Client: My target is an ArsA HSP20-like domain-containing protein from Sulfolobaceae: MPAYKDLYDLIKSVIEKEISRVEREFERLEKEIEEETKGIYSPLYSFYESEDSYYYLIDVPNIDMSTVYVKVEKHNLRIRCKDKANREYVLNLRLPEDADENSLKVTRAKWLLRISVKRKSV

My starting design is a 66-residue minibinder: SIEEEGKARVRAILRAARDASRSERRLIGIRLTVQWYRRNGIPISREEALRESADAFVEVERELAQ

Structure prediction before any mutation:
Amino acid sequence: MPAYKDLYDLIKSVIEKEISRVEREFERLEKEIEEETKGIYSPLYSFYESEDSYYYLIDVPNIDMSTVYVKVEKHNLRIRCKDKANREYVLNLRLPEDADENSLKVTRAKWLLRISVKRKSV
Amino acid sequence: SIEEEGKARVRAILRAARDASRSERRLIGIRLTVQWYRRNGIPISREEALRESADAFVEVERELAQ
Repeated sequence: MPAYKDLYDLIKSVIEKEISRVEREFERLEKEIEEETKGIYSPLYSFYESEDSYYYLIDVPNIDMSTVYVKVEKHNLRIRCKDKANREYVLNLRLPEDADENSLKVTRAKWLLRISVKRKSV
Repeated sequence: SIEEEGKARVRAILRAARDASRSERRLIGIRLTVQWYRRNGIPISREEALRESADAFVEVERELAQ
């Protein structure tokens, strides 16, 4: 029976359980880098889920909230905004098939955008 | 430094993701670390990304355990 003996072993076990997700994240990042060479920036962002919802956290330091645009169309989530240095940030993400597009909610904590979408009912 | 700025941003996002599972926060930290390095033109291997993201992850996990 394996035992976690220190912090390294804990981190390693988490990585081993999630390796396929890590590989998918690296592939996605390669595509985002190609898009950034066109002068449009991809913000730092993350995706996670709970039993009933999906969440996106988007980091845009010095965000200009008057420029924020979020739209969902046919399971595609499009996010655009600018920061106060007038740099443009764009994300185009695929929503899961069971996401209820009418439940989309956008909130903010300082410069972080949080987008939540509920799963369609059981 | 660029590395320290990246860690600070990762920590802020991990704190905002406190309702995610521990495994999801680990993946979030790895993703953000790679995004930060590549945005700043610093090449980073898979193994380096795993090591570099660990400090911010461990720090936030300790905070959340309190």

What does the site look like?

Consultant: The target's strands offer aromatic and aliphatic side chains, including Y45, Y48, Y55, L57 and L112, alongside polar S46 and charged E49, D59 and R114. Its loops add S42, L44, P61 and W111. All structures and binding effects here are computed predictions, not experimental measurements. Each design is made from the best so far, which we call the template.

Client: What do A12→N and D19→E do to the starting binder?

Consultant: They are predicted to improve binding, and this design becomes the template. The starting binder has no reliable placement on the target. Now N12, in helix 1, rests against target W111, while E19, in a loop, hydrogen-bonds to target Y48, packs against Y48 and Y55, and forms a salt bridge with R114. Glutamate's extra reach may help, but either mutation could be responsible.

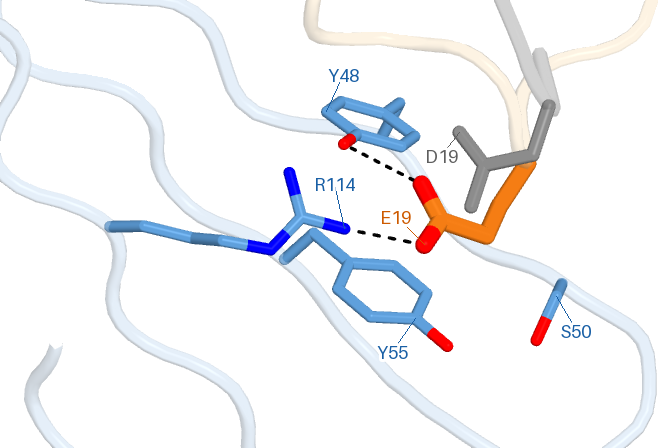
D19→E near target Y48, S50, Y55 and R114, with the old side chain gray, the new one orange and target residues blue. These views use one predicted model apiece and draw its polar contacts as dashes; the text counts only contacts that most of the models share.

Client: What about E19→D with R26→I?

Consultant: That pair is predicted to impair binding, so the template stays. D19 keeps the hydrogen bond and salt bridge but loses target Y55. In helix 2, R26 only grazes target I15, whereas I26 lies against target I11 and V14. Nearby binder residues also gain contacts, yet the added packing does not yield a better design.

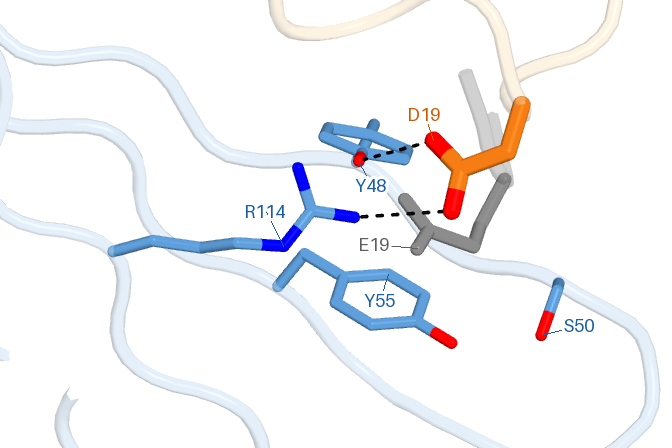
E19→D beside target Y48, S50, Y55 and R114.

Client: And R9→I with E24→N?

Consultant: This design is far less likely to bind, by the model, and is dropped. It has no dependable pose. In the template, R9 in helix 1 packs against target L44 and P61 and pairs with D59, a salt bridge isoleucine cannot make. Losing it may outweigh any relief from removing E24's negative charge in helix 2, near target E49.

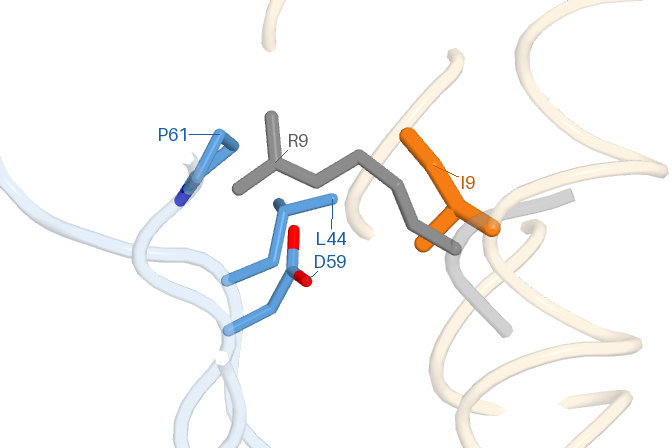
R9→I with target L44, D59 and P61.

Client: How do E19→Y and I30→R fare?

Consultant: They are predicted to destabilize the complex greatly, and neither is kept. Tyrosine cannot reproduce E19's salt bridge to target R114, and arginine puts a charge where I30, in helix 2, meets hydrophobic target V22. With no credible placement for this design, the cause remains uncertain.

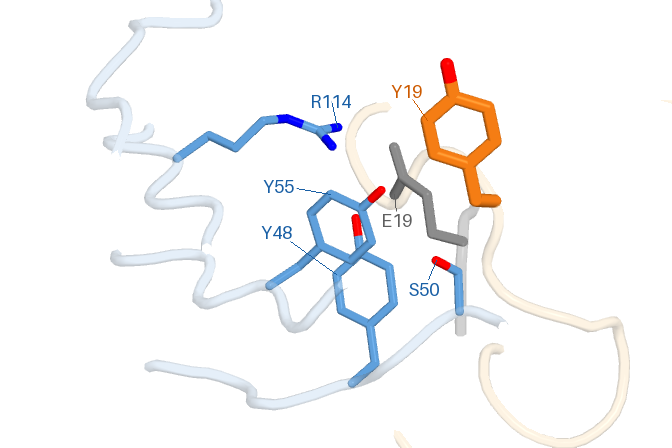
E19→Y near target Y48, S50, Y55 and R114.

Client: What happens with E24→Y and R26→P?

Consultant: Binding is predicted to be severely impaired, so the template stands. Binder E24 sits near target E49 and R26 merely brushes target I15, so little direct contact is at stake, yet no clear pose remains. Proline lacks a backbone amide hydrogen and may disrupt helix 2, though the bulky tyrosine could contribute.

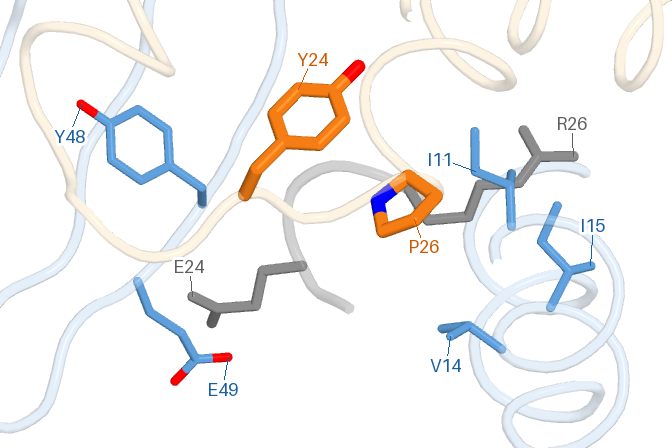
R26→P and E24→Y with target I11, V14, I15, Y48 and E49.

Client: What does I13→Q do alone?

Consultant: It is predicted to stabilize the complex and joins the template. I13, in helix 1, lies against target L57 and D59. Glutamine keeps the L57 contact, reaches L112 and hydrogen-bonds to S46. This patch mixes polar and nonpolar groups, which plausibly suits a side chain with a hydrocarbon stem and an amide tip.

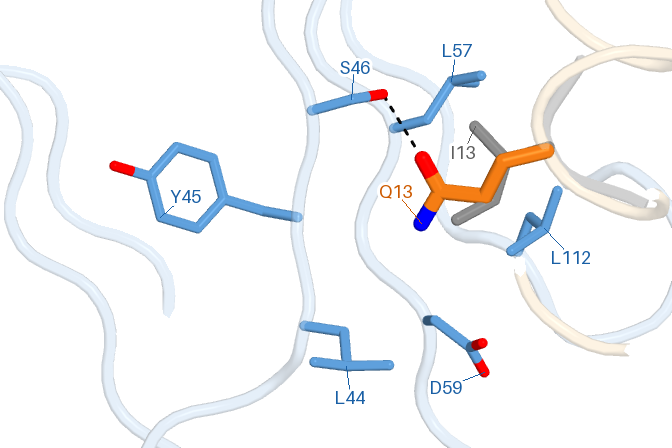
I13→Q among target L44, Y45, S46, L57, D59 and L112.

Client: And E19→L together with R38→I?

Consultant: By the model, that design is much less likely to bind, and it is set aside. L19 still touches target Y55 but loses the bonds to Y48 and R114. In helix 2, R38's salt bridge with target E30 gives way to packing against target I33. Hydrophobic contact seems a poor exchange here, though either loss could dominate.

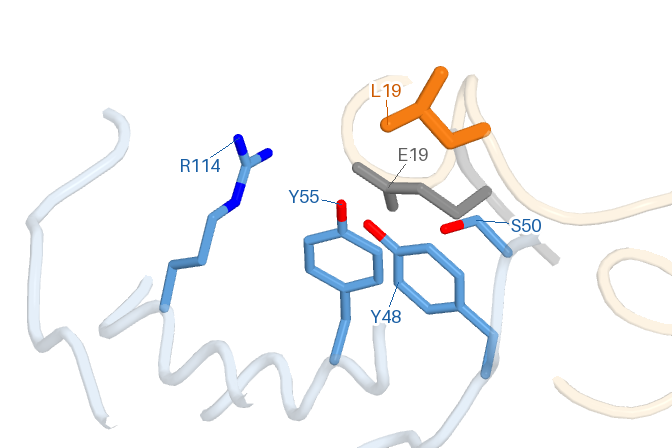
E19→L beside target Y48, S50, Y55 and R114.

Client: How about E24→Q and L32→I?

Consultant: These are predicted to improve binding, and both carry forward. E24 has a salt bridge to target R21 in this template, but also sits near negatively charged target E49. Neutral Q24 gives up the bridge, avoids the repulsion and hydrogen-bonds to E49's backbone. Along helix 2, position 32 moves its packing from target Y45 and S46 to L44 and Y45. Either adjustment could explain the gain.

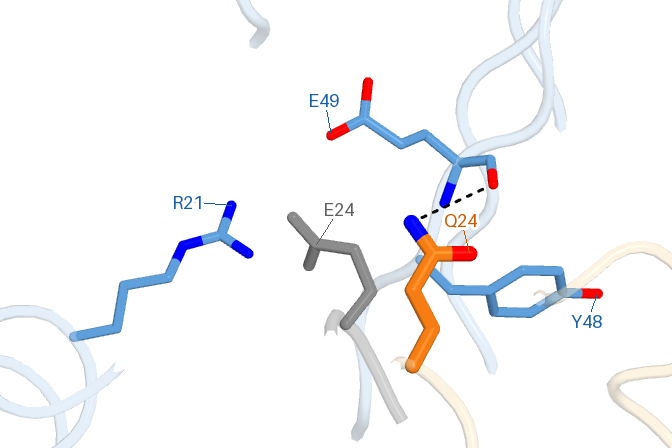
E24→Q with target R21, Y48 and E49.

Client: What comes of Q13→L with I28→Q?

Consultant: The pair is predicted to destabilize the complex and is not retained. Leucine contacts target L57 and D59 but cannot make Q13's hydrogen bonds to S46 and, in this template, the L57 backbone. In helix 2, Q28 trades I28's contact with target Y48 for packing and a backbone hydrogen bond at F47. The result fits a preference for glutamine at binder position 13, without isolating it.

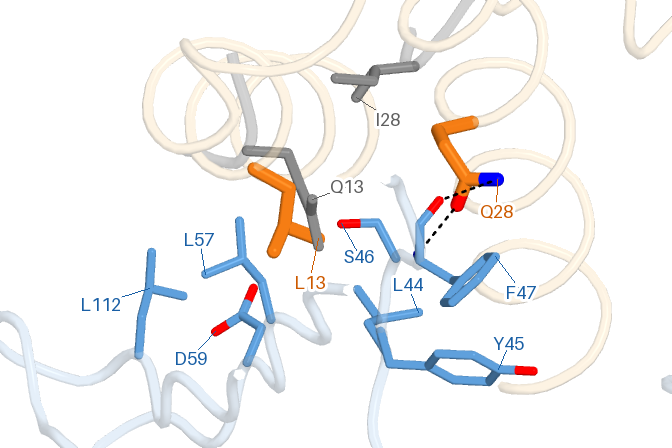
Q13→L and I28→Q near target S46, F47, L57 and D59.

Client: And R22→I with Q35→I?

Consultant: They are predicted to impair binding sharply, leaving the template as it is. Both sit in helix 2. R22 touches target L10, while I22 finds no lasting partner. Q35 packs against target L29, L44 and Y45 and hydrogen-bonds to Y45's backbone; I35 meets target I33 instead. The binder shifts, and its E19 loses the hydrogen bond to target Y48. The original residues may help hold the binder in register.

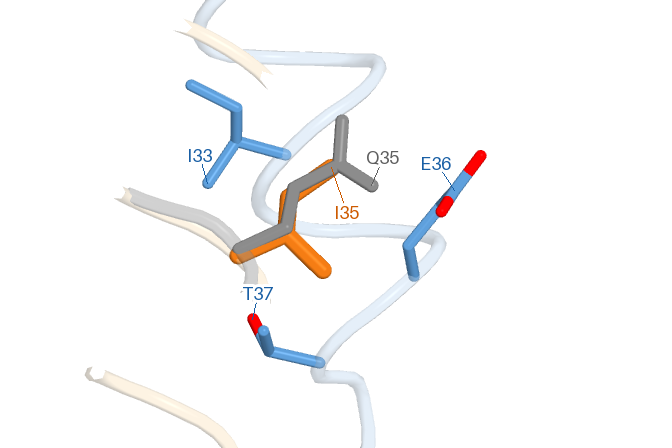
Q35→I with target I33, E36 and T37, the old binder laid onto the new pose.

Client: What about N12→S and I44→V?

Consultant: Predicted binding is essentially unchanged, and the template stays. Serine rests against target W111 as asparagine does, suggesting that either small polar residue can serve. Binder I44, in a loop, has no persistent target contact, and valine only skims target F26.

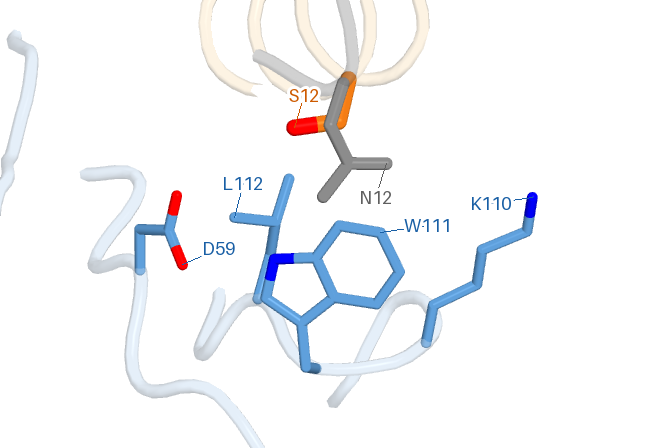
N12→S near target D59, K110, W111 and L112.

Client: How does the design with R9→L and Q35→M do?

Consultant: It is far less likely to bind, by the model, and is discarded. No reliable pose emerges. Both replacements are hydrophobic, so they cannot supply R9's salt bridge to target D59 or Q35's hydrogen bond to the target Y45 backbone. Those polar links may specify the binder's position in a way that packing alone cannot.

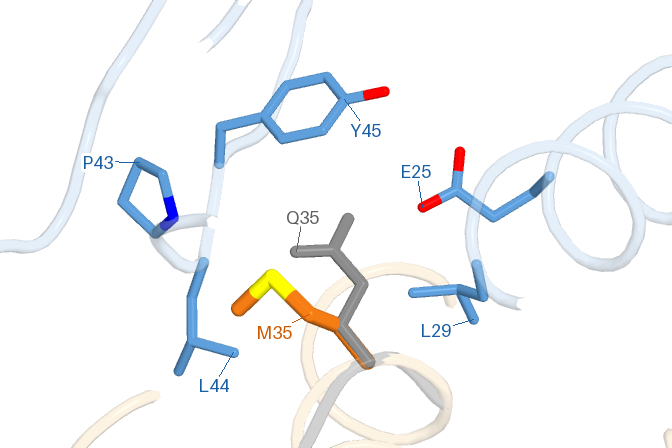
Q35→M with target L29, L44 and Y45, the variant laid onto the earlier design's pose.

Client: What do L27→E and I44→M do?

Consultant: Together they are predicted to stabilize the complex, giving a new template. L27, in helix 2, lightly touches target V14, R21 and V22, whereas E27 has no steady partner, nor does binder position 44 before or after. The pose shifts: binder Q13 regains target L112 and binder W36 regains target L44, while some other packing is lost. The mutated residues' own contacts do not explain the gain.

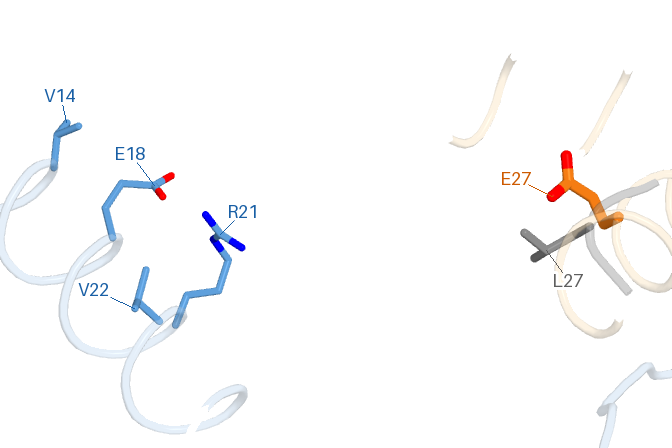
L27→E near target V14, E18, R21 and V22.

Client: And R9→E with E19→D?

Consultant: These are predicted to destabilize the complex severely, and neither is adopted. The binder has no trustworthy placement. E9 puts a negative charge where arginine pairs with target D59, making repulsion a plausible cause. Shortening E19, which reaches target Y48, Y55 and R114, may add to the cost.

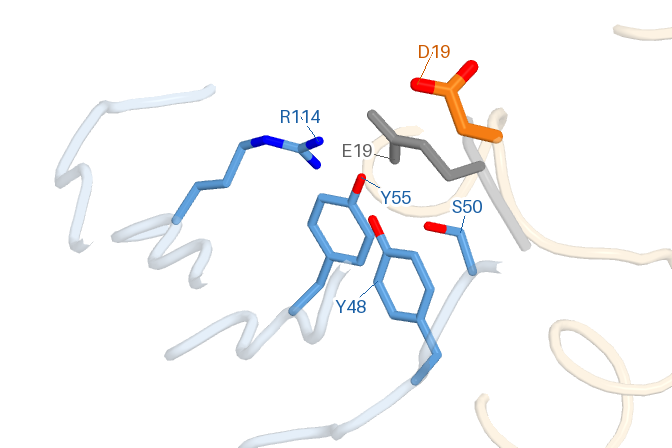
E19→D with target Y48, S50, Y55 and R114, the variant laid onto the earlier design's pose.

Client: What about A16→V by itself?

Consultant: The design is about as likely to bind, by the model, so alanine stays. A16, in helix 1, touches target L57 and hydrogen-bonds through its backbone to target R114. Valine contacts L57, A109 and L112 but lacks that bond, and binder Q13 loses target L112. The gains and losses may cancel.

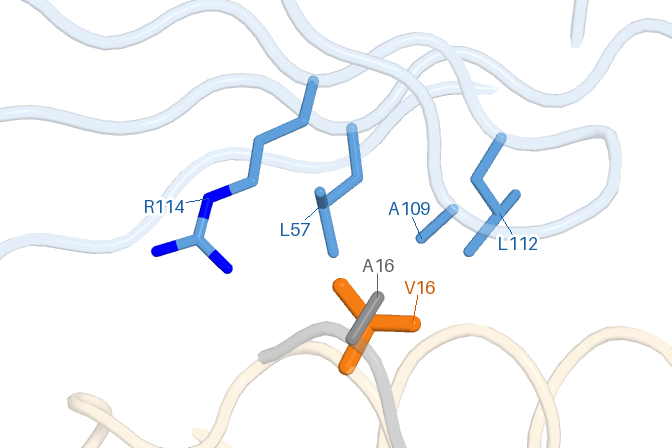
A16→V among target L57, A109, L112 and R114.

Client: How do E19→A and R39→K fare?

Consultant: They are predicted to leave binding about the same, and the template is kept. In helix 2, K39 preserves arginine's packing against target L44 and its hydrogen bond to the S42 backbone. A19 loses glutamate's bonds and scarcely reaches target Y48, but binder R18 gains contacts with target Y48 and R114, perhaps compensating. The E19 salt bridge therefore looks dispensable here, which cautions against blaming earlier setbacks on its loss alone.

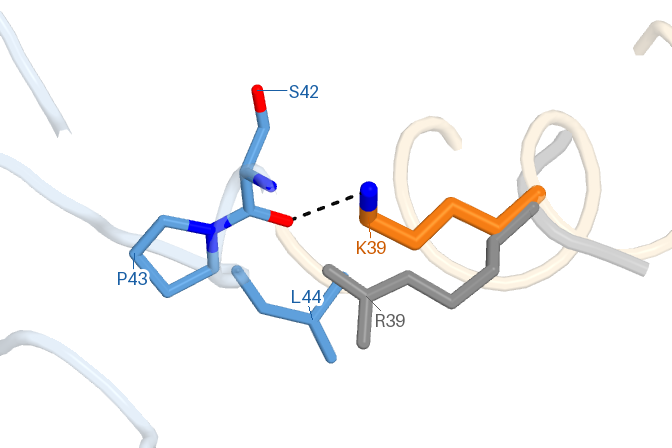
R39→K beside target S42, P43 and L44.

Client: And R9→E with Q13→H?

Consultant: This combination is predicted to impair binding greatly and is not carried forward. E9 loses arginine's packing and salt bridge and faces the like charge of target D59. H13 hydrogen-bonds to target S46 and D59 but loses glutamine's bond to the L57 backbone. Charge reversal seems the likelier cause, although histidine may share responsibility.

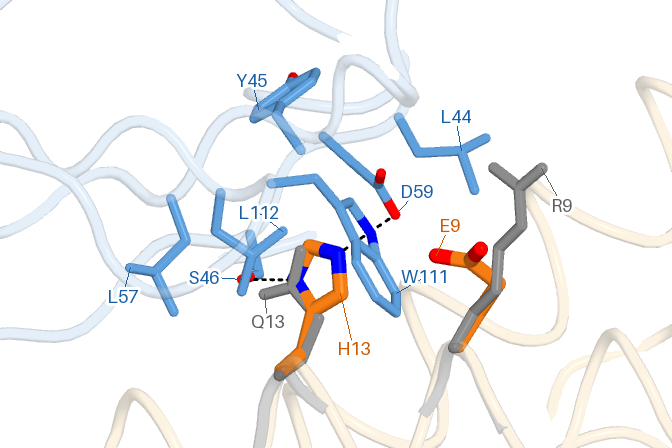
Q13→H and R9→E with target L44, S46, L57 and D59, the old binder laid onto the new pose.

Client: Which design is best overall?

Consultant: The one carrying A12→N, I13→Q, D19→E, E24→Q, L27→E, L32→I and I44→M. By the model, it is far more likely to bind than the starting design, and its interface is confidently predicted. Its sequence is: SIEEEGKARVRNQLRAAREASRSQRREIGIRITVQWYRRNGIPMSREEALRESADAFVEVERELAQ

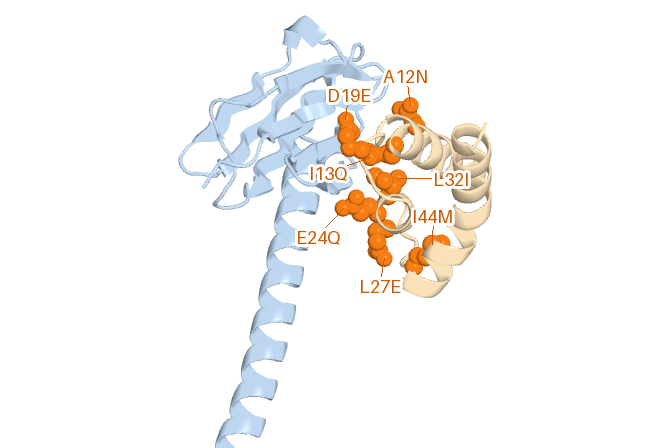
The whole final complex, with the target pale blue, the binder pale orange and side chains that differ from the start as orange spheres.

Client: So what does this target want from a binder?

Consultant: In helix 1, the predictions favor arginine at position 9 to pair with target D59 and cover L44 and P61. Every design replacing it fares far worse, though each carries a second mutation. Glutamine at 13 has the most direct support, combining packing with hydrogen bonds to target S46 and the L57 backbone. Small residues suit 12 and 16. In the loop, glutamate at 19 engages target Y48, Y55 and R114, although alanine is tolerated alongside R39→K.

In helix 2, they favor glutamines at 24 and 35 and arginine or lysine at 39, each hydrogen-bonding to target backbone. Hydrophobic binder residues I28, I32 and W36 supply packing across target L44, Y45, S46 and Y48.

The predictions argue against negative charge facing target D59 or E49, proline within helix 2, and trading well-placed polar side chains for hydrophobic ones, though these cautions rest largely on paired mutations.